Interviewer: How does an antibody grip a site where histidines and charged side chains sit beside a hydrophobic patch? The target is a putative Se/S carrier protein-like domain-containing protein from Clostridia.

Target: MEDILFTFHNTHHSILAEKILLEANIPVKVMPMPEVITAGCGLCLRLPEADGLCAYHLLKSSSISPRGIYRKNSGLYVELQIETLHT

Starting Fv: VH: QITLKESGPTLVKPTQTLTLTCTFSGFSLDDVLIDVSWIRQPPGKALEWLASIFVYDFKSYNPSLKSRLTVTKDTSKNQVVLTMTNMDPVDTATYYCARSYMGVFDYWGQGTLVTVSS VL: DIQMTQSPSSLSTSVGDRVTITCRASQDIRNWLAWYQQKPGKAPKLLIYDATSLQSGVASRFSGSGSGTDFTFTISSLQPEDVATYFCQQYYEDPLTFGQGTKLEIK

Predicted complex (target, then binder):
Amino acid sequence: MEDILFTFHNTHHSILAEKILLEANIPVKVMPMPEVITAGCGLCLRLPEADGLCAYHLLKSSSISPRGIYRKNSGLYVELQIETLHT
Amino acid sequence: QITLKESGPTLVKPTQTLTLTCTFSGFSLDDVLIDVSWIRQPPGKALEWLASIFVYDFKSYNPSLKSRLTVTKDTSKNQVVLTMTNMDPVDTATYYCARSYMGVFDYWGQGTLVTVSS
Amino acid sequence: DIQMTQSPSSLSTSVGDRVTITCRASQDIRNWLAWYQQKPGKAPKLLIYDATSLQSGVASRFSGSGSGTDFTFTISSLQPEDVATYFCQQYYEDPLTFGQGTKLEIK
């Protein structure tokens, strides 16, 4: 099962999102934003793709919208649409 | 009562490293909604955010200065330390530490003027 | 980076007048905007957060409005103690950025 990345507009949202998802027993890890997605600064969350749809809805219900969702494919990051996430 | 106070040198020569300490009281860095940030203001110019330090030692830096900045904390002393390398006269500014709630700075230290000159 | 542009850069007006200062963001920042007051030699003081919400202990003559990219700060009736520089700040997206300020004077 591949991991996906949730990105956020600012560091506060990344940290708050981690807290929300961990409290819901979703195994997230905080990591630096990959430079190929955006240069400079930022944190993102890595989580199992199987948990992606649930995580997205939990964050939305707490008024947190991810900036983007990505999957690593053959050394590249591909942006995903919420409709493509699987259970 | 929440307070923050900056301390450190007020005069630094070009190329030297600046180290500033923020001593705070009345709150702790154990809340995901709270951070301590460093912000500077050159004389007569706009405020510029430098760095923030959060719960669990998460940090964020202004990308334009990231290679020159390090922020650390000592929870036992309620202190946050900013280090800025390779100082230049354009870095002359008042340096503030401030408490942020979700990016809004509700408490500020008095600031310390740091002059960079030969 | 999100640029915050304030207008005017300076303003001179009379006690009792209505003061209006604007702030424009280079991108939509929703309502994630704060206004600060800074007197000479002092640290900024938070007046307004979330574009319209008055910080505790701040006089009711201060107000904020707007969303998206265009924001307005208003002093309904200028008092002598309001002589200061006023700044907007966005906290929607890192890096956090401030407007260049509006210097407010009397007369």

Designer: It has to combine hydrogen bonds with nonpolar packing, mostly along a helix and its neighboring loop. Structures and binding changes alike come from a model's prediction of each variant's interface, not from measurement. Numbering is sequential along each chain; H: and L: mark the antibody's heavy and light chains, and target residues have no prefix.

Interviewer: The first step pairs H:F54N with L:Y91T. What happens?

Designer: H:Phe54 rests against Thr11, His12 and Ile15, while L:Tyr91 only grazes Asn10. The pair ranks far worse than the start, which remains the running best. No reliable binding arrangement emerges. Lost aromatic packing is a plausible cause, though the two effects cannot be separated.

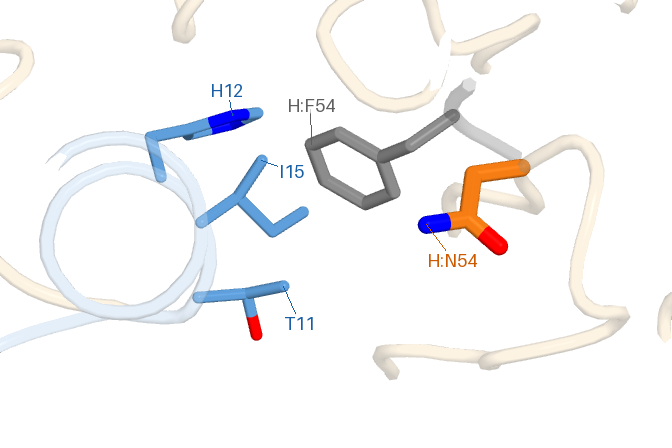
H:F54N beside Thr11, His12 and Ile15, with the old side chain gray, the new one orange and target residues blue. Each close-up shows one of several predicted models, with close polar atoms joined by dashes; the description keeps to bonds found in a majority of the models.

Interviewer: What about H:G103T with L:Y92S?

Designer: The H:Gly103 backbone hydrogen-bonds to His12. L:Tyr92 packs against and hydrogen-bonds to His9, and its backbone bonds to Asn10. The predicted effect is strongly negative. The complex is uncertain, but threonine may crowd the loop, and serine may leave His9 uncovered.

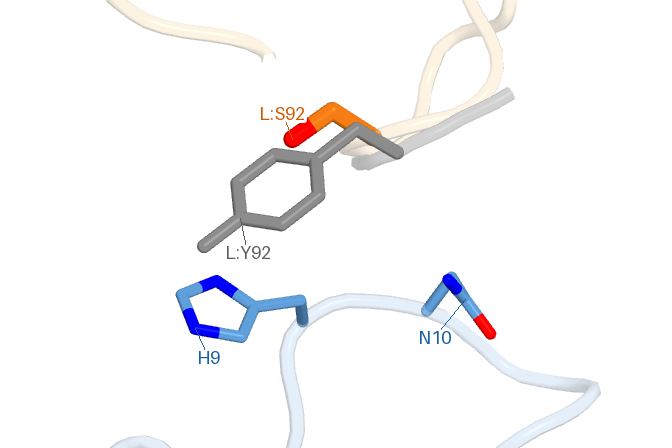
L:Y92S laid onto the earlier design's pose, with His9 and Asn10.

Interviewer: And H:M102S alone?

Designer: H:Met102 lies against His12 and Leu16. Serine is predicted to be highly deleterious, leaving the antibody without a dependable placement. It is probably too short and polar to replace methionine's packing.

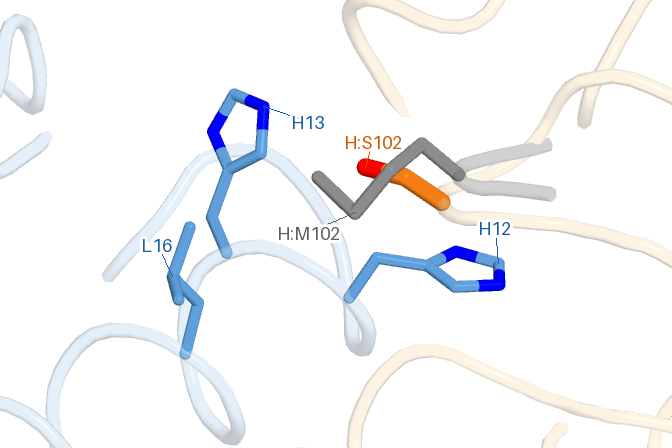
H:M102S with His12, His13 and Leu16.

Interviewer: How does H:D35Y with L:Y92F fare?

Designer: H:Asp35 hydrogen-bonds to His12, as L:Tyr92 does to His9. This variant ranks worse. H:Tyr35 merely brushes His12, while L:Phe92 contacts His9 and His13 and keeps the backbone bond to Asn10. Both side-chain hydrogen bonds to histidine are gone, and either loss could matter.

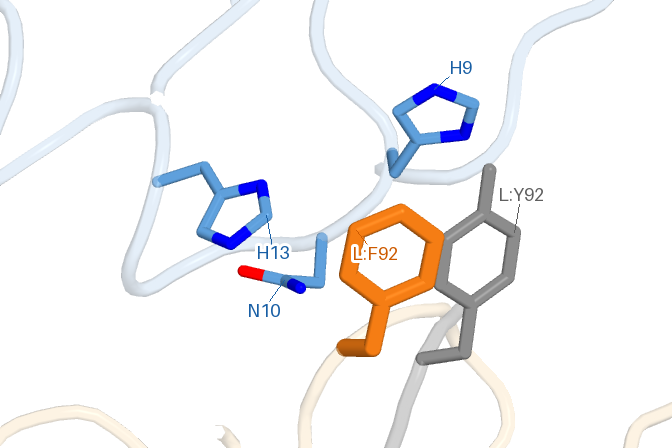
L:Y92F with His9, Asn10 and His13.

Interviewer: What does H:F58Y do?

Designer: H:Phe58 covers the hydrophobic patch of Ile15, Val30 and Leu43. The substitution is predicted to be beneficial and enters the running best. Tyrosine keeps that packing and adds a hydrogen bond to Glu18, so the gain likely comes from a hydroxyl reaching the patch's polar edge.

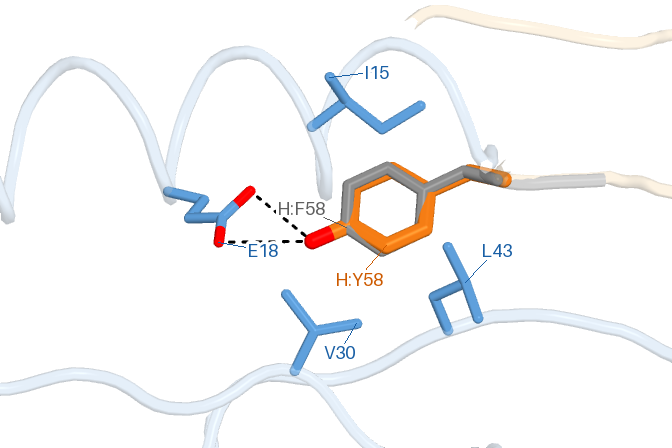
H:F58Y with Ile15, Glu18, Val30 and Leu43.

Interviewer: From there, what about H:Y58R with H:M102F?

Designer: H:Tyr58 holds the patch and Glu18, and H:Met102 now leans on His12 only. The pair ranks far worse, with no trustworthy pose. Arginine could in principle pair with Glu18, but may cover the patch poorly, and a rigid ring may not fit where flexible methionine does.

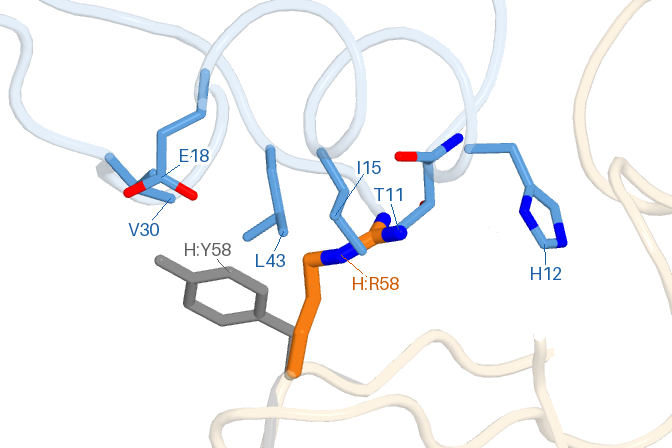
H:Y58R laid onto the earlier design's pose, with Thr11, His12, Ile15, Glu18, Val30 and Leu43.

Interviewer: And the charge reversal L:E93K?

Designer: L:Glu93 forms a salt bridge with Arg67 and both touches and hydrogen-bonds to His9. The predicted effect is negative. The antibody sits differently, with L:Lys93 against Pro27. A positive charge facing Arg67 probably disfavors the original arrangement.

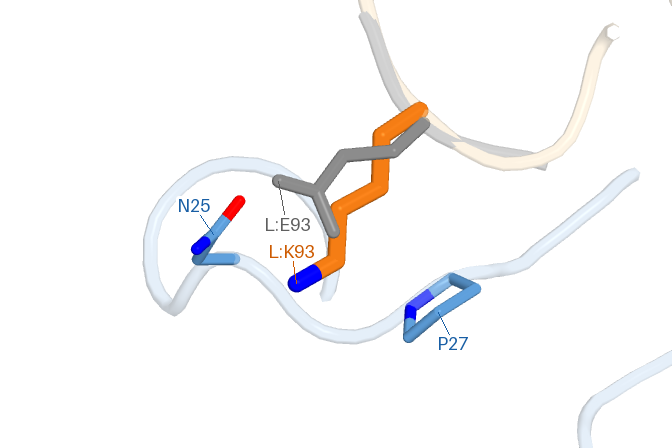
L:E93K with Asn25 and Pro27, the old binder laid onto the new pose.

Interviewer: What follows from H:F54L?

Designer: This removes the ring lying on Thr11, His12 and Ile15. It is predicted to be strongly deleterious, and the model finds no convincing complex. Leucine is also nonpolar, so hydrophobicity alone seems insufficient.

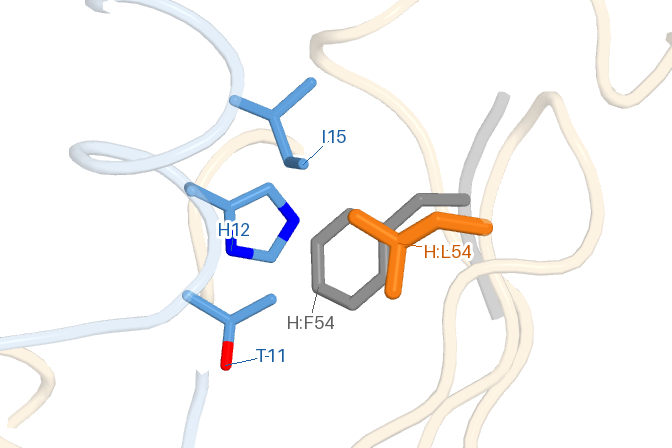
H:F54L with Thr11, His12 and Ile15.

Interviewer: How about H:F54R with L:E93N?

Designer: That replaces the same ring, plus the partner of His9 and Arg67. It ranks far worse. In an altered pose, H:Arg54 forms a salt bridge with Glu18, and L:Asn93 skims Asn25 and Pro27. The new ion pair apparently cannot make up for the lost contacts.

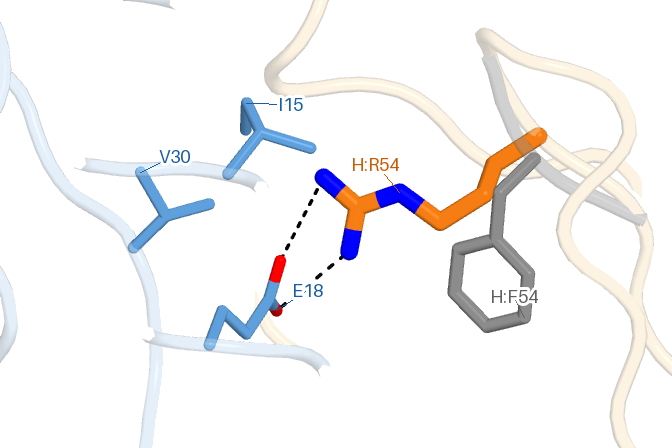
H:F54R with Ile15, Glu18 and Val30, the old binder laid onto the new pose.

Interviewer: And H:F54V?

Designer: Again the old ring spans Thr11, His12 and Ile15. The predicted effect is strongly negative, with the docking unresolved. Taken with leucine, valine suggests that this position needs a broad, flat face that branched side chains lack.

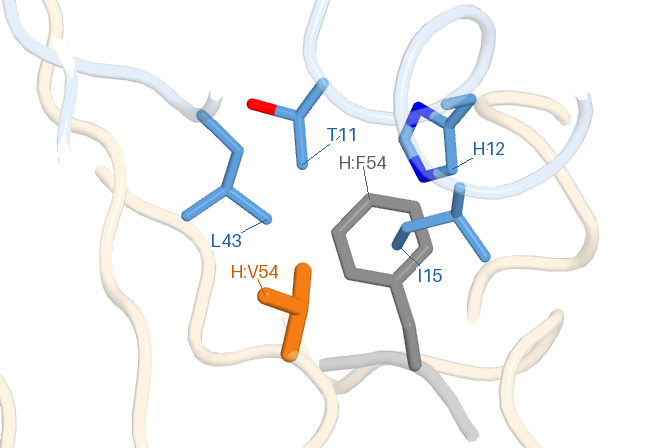
H:F54V with Thr11, His12, Ile15 and Leu43.

Interviewer: The next step combines H:V32L and H:S100A. How does it rank?

Designer: H:Val32 contacts Ile15 and Lys19, and in the running best H:Ser100 hydrogen-bonds to His12. The combination ranks worse. H:Leu32 meets Leu16 and Lys19, while H:Ala100 makes no lasting contact. Packing also disappears between H:Asp35 and His12, H:Ser60 and Thr11, and H:Lys66 and Cys41. The missing hydroxyl or the bulkier leucine could be loosening the fit.

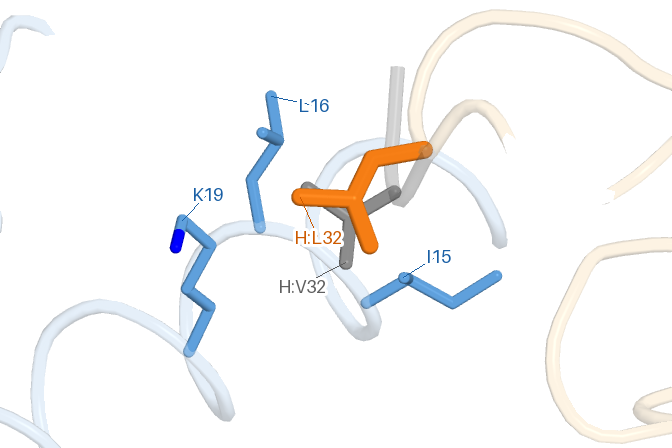
H:V32L with Ile15, Leu16 and Lys19.

Interviewer: What of H:G103L with L:W32N?

Designer: H:Gly103 hardly reaches His12 at this stage, and L:Trp32 rests on His13. Together the substitutions are predicted to be deleterious. H:Leu103 gains packing with Asn10 and His12, but L:Asn32 has no stable contact, and H:Asp35 loses its hydrogen bond to His12. The added bulk may disturb that histidine's polar surroundings.

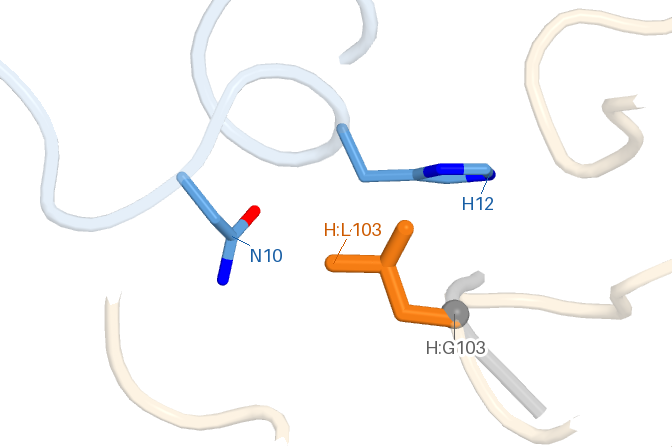
H:G103L with Asn10 and His12.

Interviewer: And H:M102T with L:E93N?

Designer: H:Met102 covers His12, while L:Glu93 engages His9 and Arg67. This variant ranks far worse and yields no credible pose. Shortening the methionine and removing the negative charge may both contribute, in line with earlier steps.

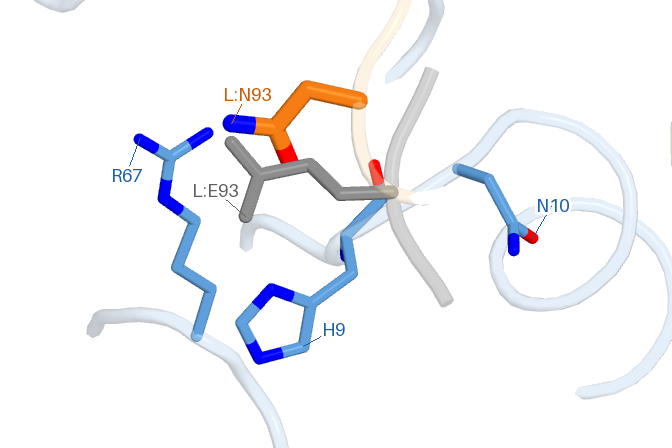
L:E93N with His9, Asn10 and Arg67.

Interviewer: What happens with L:W32K and L:L96F?

Designer: L:Trp32 lies on His13, and L:Leu96 has no consistent target contact. The predicted effect is positive, so both join the running best. L:Lys32 makes no persistent contact, but L:Phe96 reaches Asn10 and His12. Elsewhere, H:Pro63 gains packing with Cys41, and L:Tyr91 loses a backbone hydrogen bond to Asn10. The new ring plausibly fills a gap, though neither substitution is seen alone.

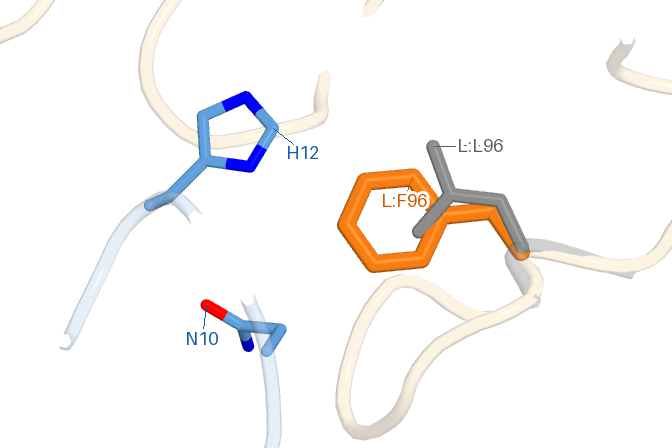
L:L96F with Asn10 and His12.

Interviewer: And L:D94H?

Designer: L:Asp94 bonds backbone to backbone with His9, touches Asn10, and hydrogen-bonds to both the backbone and side chain of Thr11. Histidine ranks worse. It keeps most of these contacts but trades the bond to Thr11's side chain for packing. A compact carboxylate probably suits that hydroxyl better.

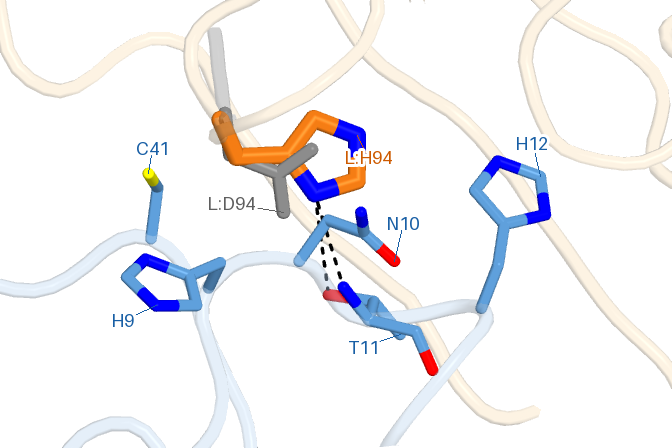
L:D94H with His9, Asn10, Thr11, His12 and Cys41.

Interviewer: Which design is best overall?

Designer: The one carrying H:F58Y, L:W32K and L:L96F. It ranks far better than the start, and its interface is predicted with confidence.

Final Fv: VH: QITLKESGPTLVKPTQTLTLTCTFSGFSLDDVLIDVSWIRQPPGKALEWLASIFVYDYKSYNPSLKSRLTVTKDTSKNQVVLTMTNMDPVDTATYYCARSYMGVFDYWGQGTLVTVSS VL: DIQMTQSPSSLSTSVGDRVTITCRASQDIRNKLAWYQQKPGKAPKLLIYDATSLQSGVASRFSGSGSGTDFTFTISSLQPEDVATYFCQQYYEDPFTFGQGTKLEIK

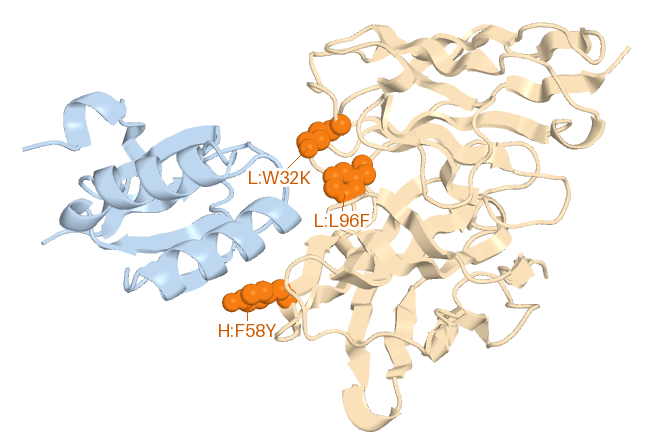
The whole final complex, target pale blue and binder pale orange, with side chains that differ from the start as orange spheres.

Interviewer: So what does this target want from a binder?

Designer: The predictions favor aromatic rings around Ile15: H:Phe54 against the helix, and H:Tyr58 on the hydrophobic patch with its hydroxyl reaching Glu18. Around His12, they favor flexible, nonpolar H:Met102. Paired substitutions also suggest, less firmly, small polar partners in H:Asp35 and H:Ser100, minimal bulk at H:Gly103, and a ring at L:Phe96.

Near the target's loop, they favor acidic side chains, L:Glu93 for His9 and Arg67 and L:Asp94 for Thr11, probably with L:Tyr92 beside His9. They argue against replacing H:Phe54 with a nonaromatic residue, shrinking H:Met102, placing positive charge opposite Arg67, or giving up side-chain hydrogen bonds for extra bulk.